Client: An isoleucine on my target sits cupped by the CDR1 and CDR2 side chains of a nanobody. The target is a Nitrobacteraceae transcriptional regulator with an XRE-family HTH domain, possibly just one domain of the protein.

Target sequence: MIQRADVIFLEELGQRVMAARDIRGMSRKTLAQTSGISERYIALLESGRGNISIVLLRRVSNAMAISMIDLIPSGKPHCRWTDAARSISPQAGKH

Starting nanobody: QVQLQESGGGSVQAGGSLTLSCAASGYTSRAWIVGWFRQAPGKENEGVAAITLKFGITTYADSVKGRFTISRDNAKDTVYLRMNSLKPEDTAIYYCASREPSRDALAPFKYWGQGTQVTVSS

Here is the predicted structure of the unmutated complex.
Amino acid sequence: MIQRADVIFLEELGQRVMAARDIRGMSRKTLAQTSGISERYIALLESGRGNISIVLLRRVSNAMAISMIDLIPSGKPHCRWTDAARSISPQAGKH
Amino acid sequence: QVQLQESGGGSVQAGGSLTLSCAASGYTSRAWIVGWFRQAPGKENEGVAAITLKFGITTYADSVKGRFTISRDNAKDTVYLRMNSLKPEDTAIYYCASREPSRDALAPFKYWGQGTQVTVSS
Repeated sequence: MIQRADVIFLEELGQRVMAARDIRGMSRKTLAQTSGISERYIALLESGRGNISIVLLRRVSNAMAISMIDLIPSGKPHCRWTDAARSISPQAGKH
Repeated sequence: QVQLQESGGGSVQAGGSLTLSCAASGYTSRAWIVGWFRQAPGKENEGVAAITLKFGITTYADSVKGRFTISRDNAKDTVYLRMNSLKPEDTAIYYCASREPSRDALAPFKYWGQGTQVTVSS
């Protein structure tokens, strides 16, 4: 059963994959060829409609030379370092 | 109406460090991509690093990986390029540029700053 939080997670994952591919100048066809994943499946993933396995996501991240950590949504949008520690970071101290 | 202004260029000795800043105005969306490009005399303009403002996802040219770090401060609408372990080959005019996201990943960078000179002496 897919929950609303899962839909939001998959939508952001797809947006992150598209952004990572975009910034690297890679077409969907190039990502498909390099990852060994079909172009159709990459399009499904990027649209947020594909629940990709972790192994396939690893192949996607390797094809783009990016860490999986940078592709995976946090799941806690406000879990910031400053929430756990006072604002000792130079940038975080503005608020 | 997006305007970009670079700062932080200058002269350093090889092995030194320098941080470039790109201040943006006119942005109303965090979806934009900001990149640093450089052009050495007699050479083509080349991409150095880029970052997505929304997600903080980065990419680097192979020649600068491990030495340069691109980052963003969304509160100040500023993107930084921290350059460590500088080499004479890094000498160039560095340009900040931006574009909207593109599904086909072929869109050219649309807005460009004026450039800032970086000179690395041996």

Consultant: That is target I23, surrounded by binder I33, A50, T52 and T59, numbered sequentially rather than by an antibody scheme. Binder F55 and I57 lie along the same helix, and R99 in CDR3 forms a salt bridge with target D22. All structures and binding effects here are computed, and would need experiments to confirm them.

Client: In the binder, P to L at position 101 and L to G at 106: keep or toss?

Consultant: Keep; predicted binding improves, and this mutant becomes the reference. P101 only grazes target D22, whereas L101 rests against target A19. Position 106 now brushes target G25, and binder A105 leaves D22 as the pose shifts. Hydrophobic contact or a freer loop could explain the gain.

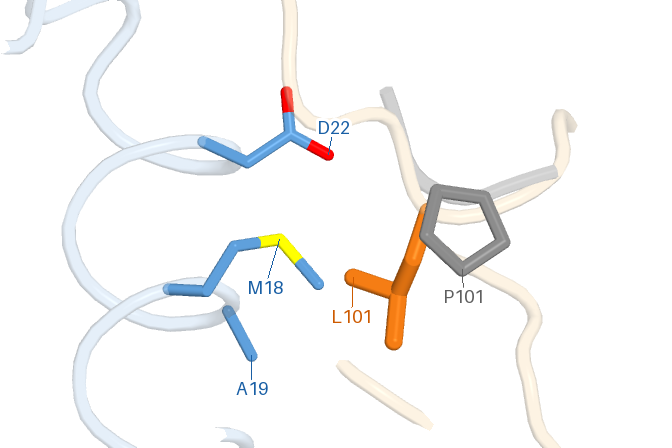
P to L at 101 near target M18, A19 and D22, old binder overlaid on the new pose, with the old side chain gray, the new orange and target residues blue. These views use one predicted model apiece and draw its polar contacts as dashes; some don't hold up in repeat predictions, and the text doesn't count them.

Client: Which way does binding move with E to R at position 100 and R to S at 103?

Consultant: No real change is predicted, so the reference stays. Position 100 skims target D22 either way. Serine keeps the backbone hydrogen bond from 103 to target R21, and removing a positive charge near target R28 brings no evident benefit.

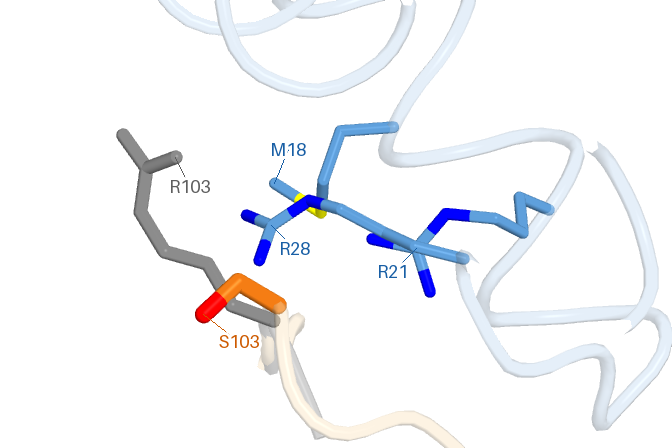
R to S at 103, with target M18, R21 and R28.

Client: Weaker or stronger: L to D at position 101, S to A at 102 and A to P at 105?

Consultant: Much weaker, by prediction, and no reliable pose emerges. The original residues meet target A19, D22, G25 and M26. A carboxylate near D22 or a stiffening proline might disturb that fit.

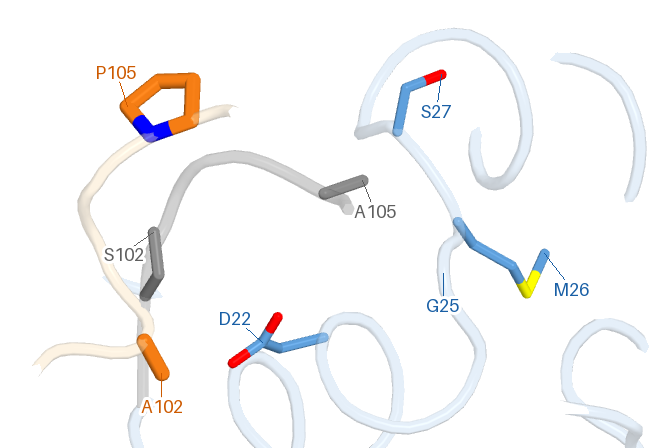
A to P at 105 and S to A at 102, overlaid on the earlier pose near target D22, G25 and M26.

Client: Keep or toss A to I at position 50 with R to I at 103?

Consultant: Toss; modelled binding falls sharply, without a trustworthy pose. Small A50 fits against target I23, so isoleucine may crowd it, though the swap at 103 could contribute.

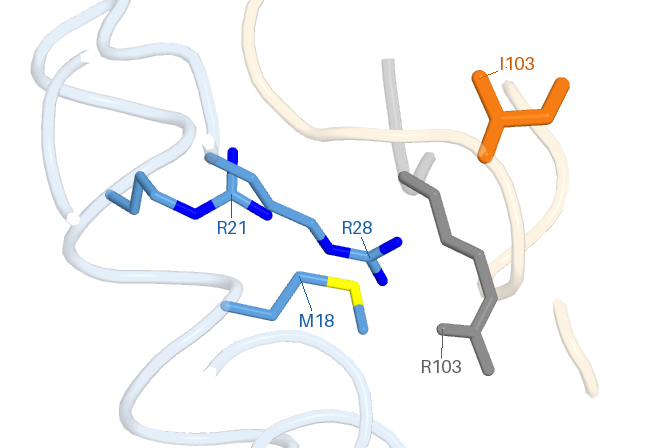
R to I at 103 beside target M18, R21 and R28.

Client: What direction for F to Y at position 55, G to Q at 56 and R to Y at 103?

Consultant: Downward; predicted binding deteriorates. Y55 covers target E12, Q15, R16 and A19 as F55 does, and Q56 finds no lasting partner. Y103 adds a hydrogen bond to target Q15 and, with L101, leans on target M18. These contacts don't explain the loss.

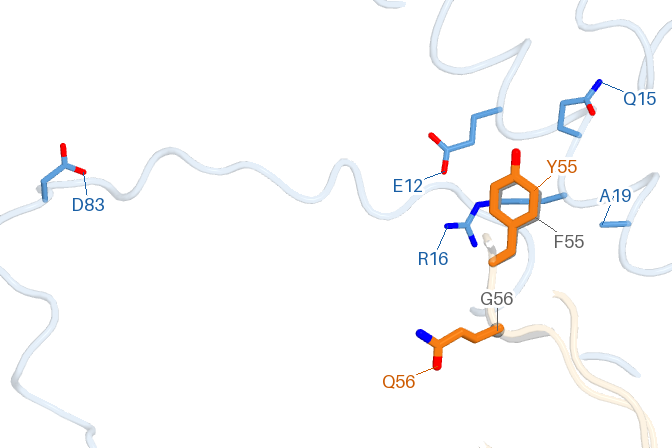
F to Y at 55 and G to Q at 56, with target E12, Q15, R16 and A19.

Client: Is the mutant with I to V at position 57 and R to K at 99 weaker or stronger?

Consultant: Far weaker in the prediction, with a different pose. Position 57 trades target A20 for E12. K99 retains the salt bridge to target D22 but loses the hydrogen bond to its backbone, and sits near positive target R21. Charge alone may not replace arginine's broad hydrogen-bonding group.

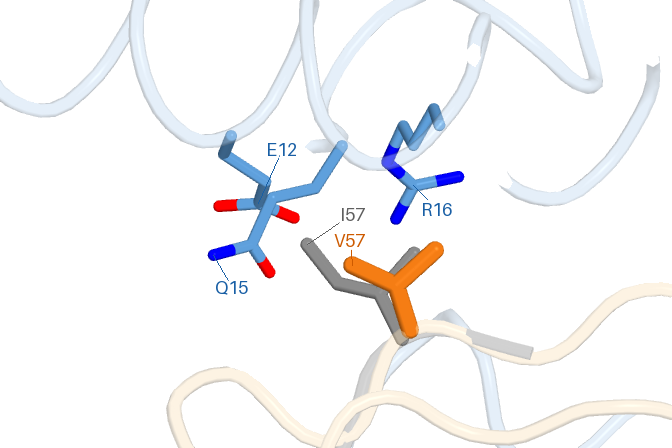
I to V at 57 near target E12, Q15 and R16, old binder overlaid on the new pose.

Client: R to P at position 103, F to Y at 109 and K to E at 110: keep or toss?

Consultant: Either; expected binding is about the same, and the reference stands. Proline preserves the backbone bond to target R21, while 109 and 110 make no steady contact. Binder A105 lifts off target G25 and M26 without apparent cost.

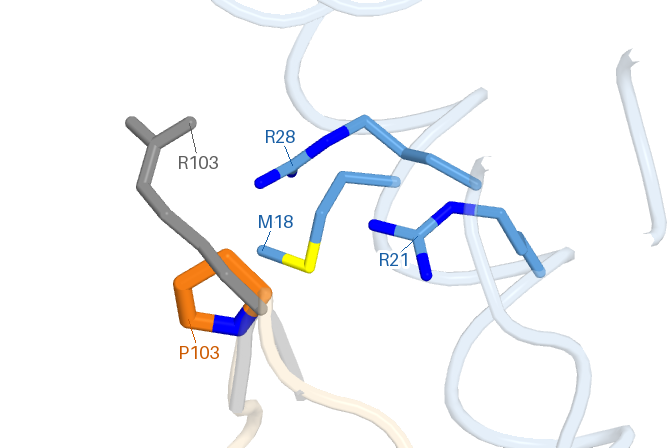
R to P at 103, with target M18, R21 and R28.

Client: Where does binding go with F to Q at position 55, L to F at 101 and R to Y at 103?

Consultant: Steeply downward, as computed, with no dependable pose. Polar glutamine replaces a ring spread across the target helix, and F101 puts more bulk where leucine meets target A19. Any of these swaps could share the blame.

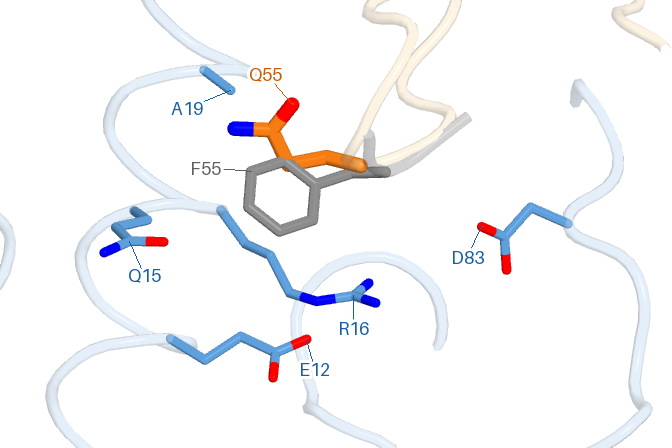
F to Q at 55, overlaid on the earlier pose near target E12, Q15, R16 and A19.

Client: Weaker or stronger with T to V at position 59, R to L at 99 and K to E at 110?

Consultant: Predicted to be far weaker, and the binder's placement is uncertain. Leucine cannot reproduce R99's bonds to target D22, a plausible cause, although position 59 also changes against target I23.

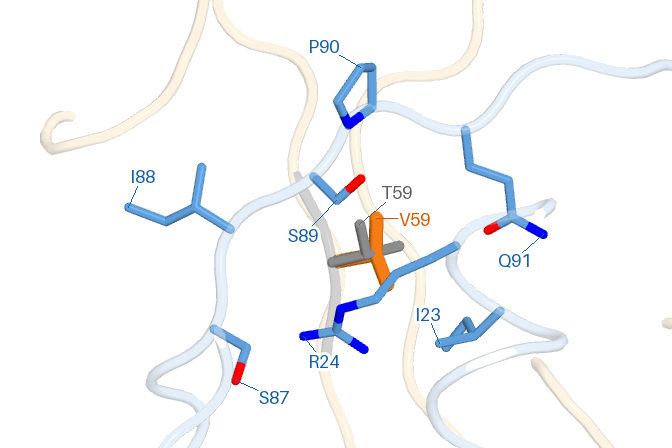
T to V at 59, overlaid on the earlier pose near target I23 and R24.

Client: Do I keep T to I at position 59, E to R at 100 and Y to N at 111?

Consultant: Toss them; computed binding worsens. I59 reaches target R24 as well as I23, but neighboring T58 loses its backbone hydrogen bond to R24, perhaps a poor exchange. Position 100 stays marginal and 111 stays out of steady contact.

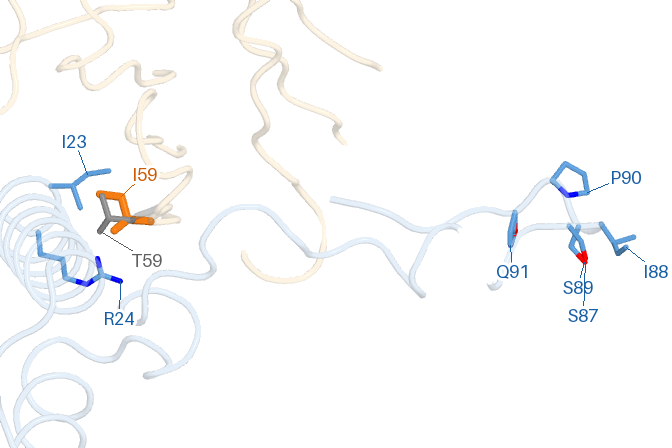
T to I at 59 beside target I23 and R24.

Client: Up or down for F to A at position 55 and L to W at 101?

Consultant: Far down, in the prediction. A55 merely grazes target R16, giving up the ring's broad coverage. W101 spans target M18 and A19, which apparently cannot compensate.

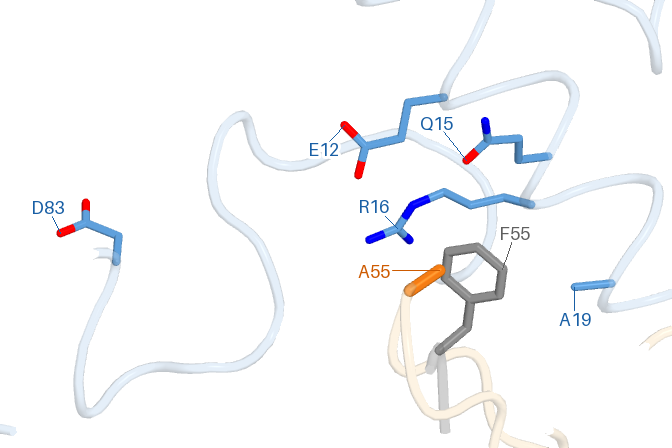
F to A at 55, with target E12, Q15, R16 and A19.

Client: I to V at position 33 and A to D at 105: weaker or stronger?

Consultant: Weaker, as modelled. The smaller V33 still meets target I23, while D105 leaves target G25 and M26 and just brushes S27. A looser fit around I23 or an unwelcome charge could be responsible.

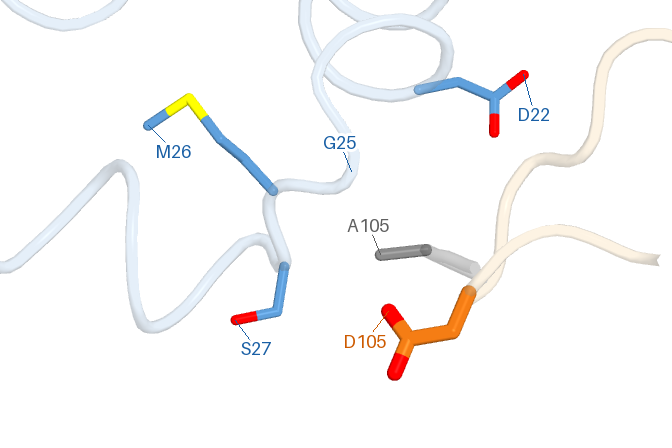
A to D at 105, with target D22, G25, M26 and S27.

Client: Keep or toss T to Y at position 59 with R to E at 99?

Consultant: Toss; predicted binding is much worse, with no convincing pose. Glutamate would face the like-charged target D22, and tyrosine may be too large beside target I23.

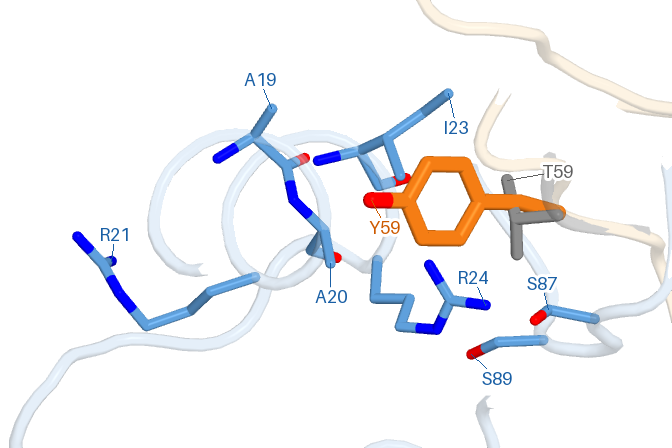
T to Y at 59, overlaid on the earlier pose near target I23 and R24.

Client: Which direction for R to P at position 103 and K to E at 110 alone?

Consultant: No appreciable change is expected, so the reference holds. The backbone bond to target R21 survives again, suggesting that arginine's side chain is dispensable here.

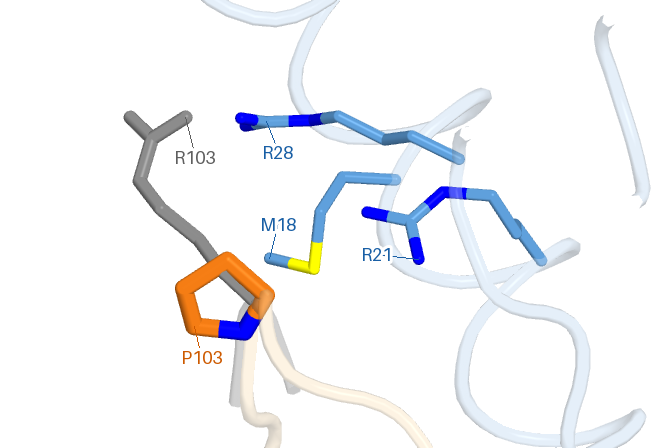
R to P at 103 near target M18, R21 and R28.

Client: Weaker or stronger: D to S at position 104, A to G at 105 and A to G at 107?

Consultant: Stronger, by prediction, making this mutant the reference. S104 and G105 touch the target only lightly, and G107 has no steady partner. However, the backbone of binder G106 now hydrogen bonds to target D22, including its main chain. Glycines may let the loop bend closer, and removing D104 may ease repulsion, but the swaps aren't separated.

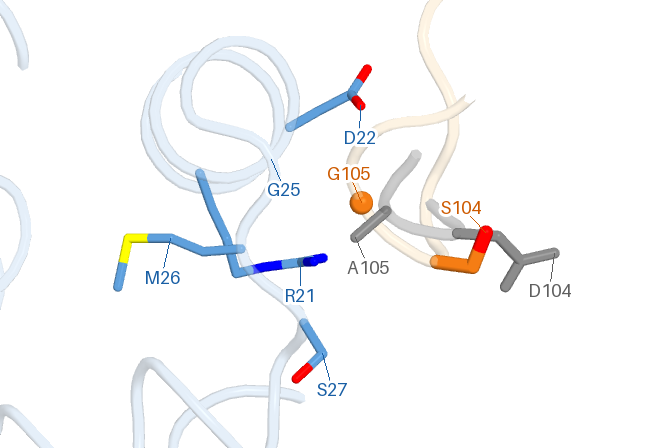
A to G at 105 and D to S at 104, with target R21, D22, G25, M26 and S27.

Client: I to F at position 33 and L to Y at 101: keep or toss?

Consultant: Toss; modelled binding drops greatly and the binder sits differently. Position 33 moves from target I23 to A19 and D22, while 101 abandons A19 and only skims target S47. The rings probably don't fit the original arrangement.

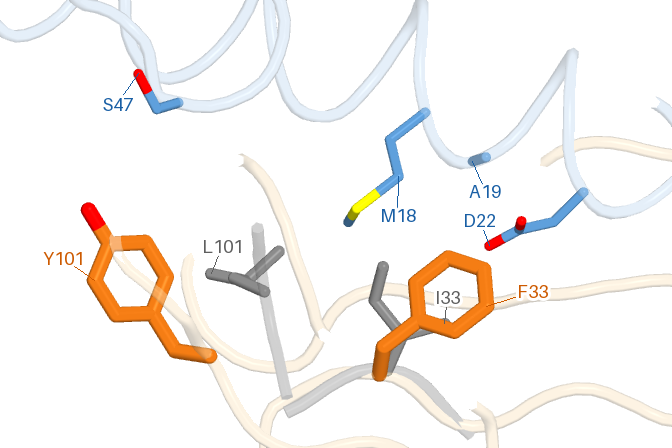
I to F at 33 and L to Y at 101 near target A19, D22 and S47, old binder overlaid on the new pose.

Client: And the direction for A to G at position 50 with G to D at 106?

Consultant: Sharply downward in predicted binding. G50 scarcely reaches target I23, and D106 loses glycine's hydrogen bonds to target D22 while placing an acid beside it. Both losses may matter.

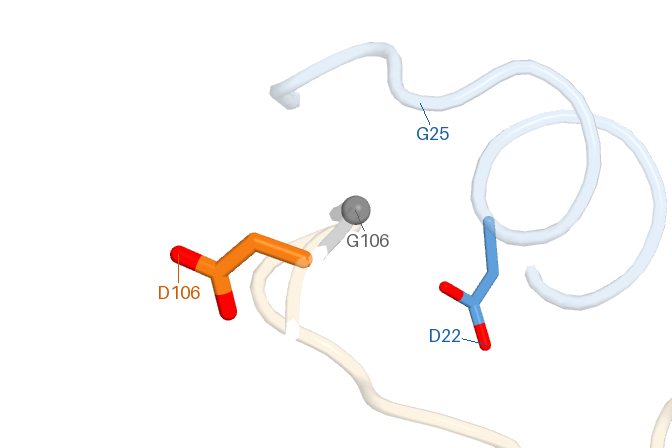
G to D at 106, with target D22 and G25.

Client: Which design comes out best?

Consultant: The one carrying L101, S104, G105, G106 and G107, which has a confidently modelled interface and is predicted to bind far better than the start.

Its sequence: QVQLQESGGGSVQAGGSLTLSCAASGYTSRAWIVGWFRQAPGKENEGVAAITLKFGITTYADSVKGRFTISRDNAKDTVYLRMNSLKPEDTAIYYCASRELSRSGGGPFKYWGQGTQVTVSS

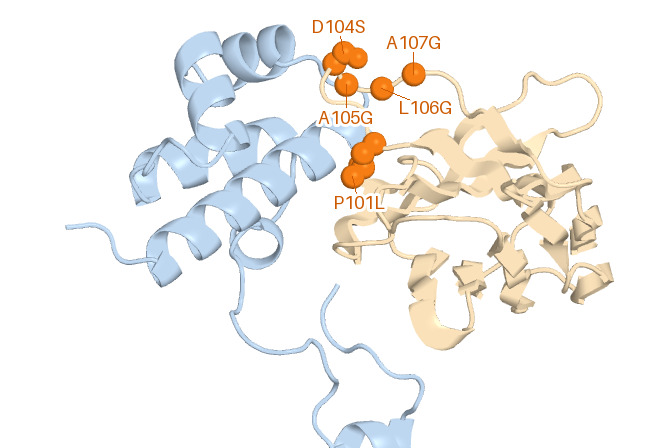
The whole final complex, target pale blue and binder pale orange, with side chains that differ from the start as orange spheres.

Client: So what does this target want from a binder?

Consultant: Since the swaps come in groups, individual roles are inferred. The predictions favor a snug cup of binder I33, A50, T52 and T59 around target I23, with T58's backbone bonding to target R24. Along the helix, they favor phenylalanine at 55 and aliphatic I57 and L101. Target D22 is best served by arginine at 99 and the backbones of S102 and G106 in a glycine-rich loop. Position 103 tolerates serine or proline.

They argue against resizing the cup's residues, removing the ring at 55, replacing R99, putting aromatics at 101, or bringing acids toward D22 at binder positions 99, 101, 105 or 106.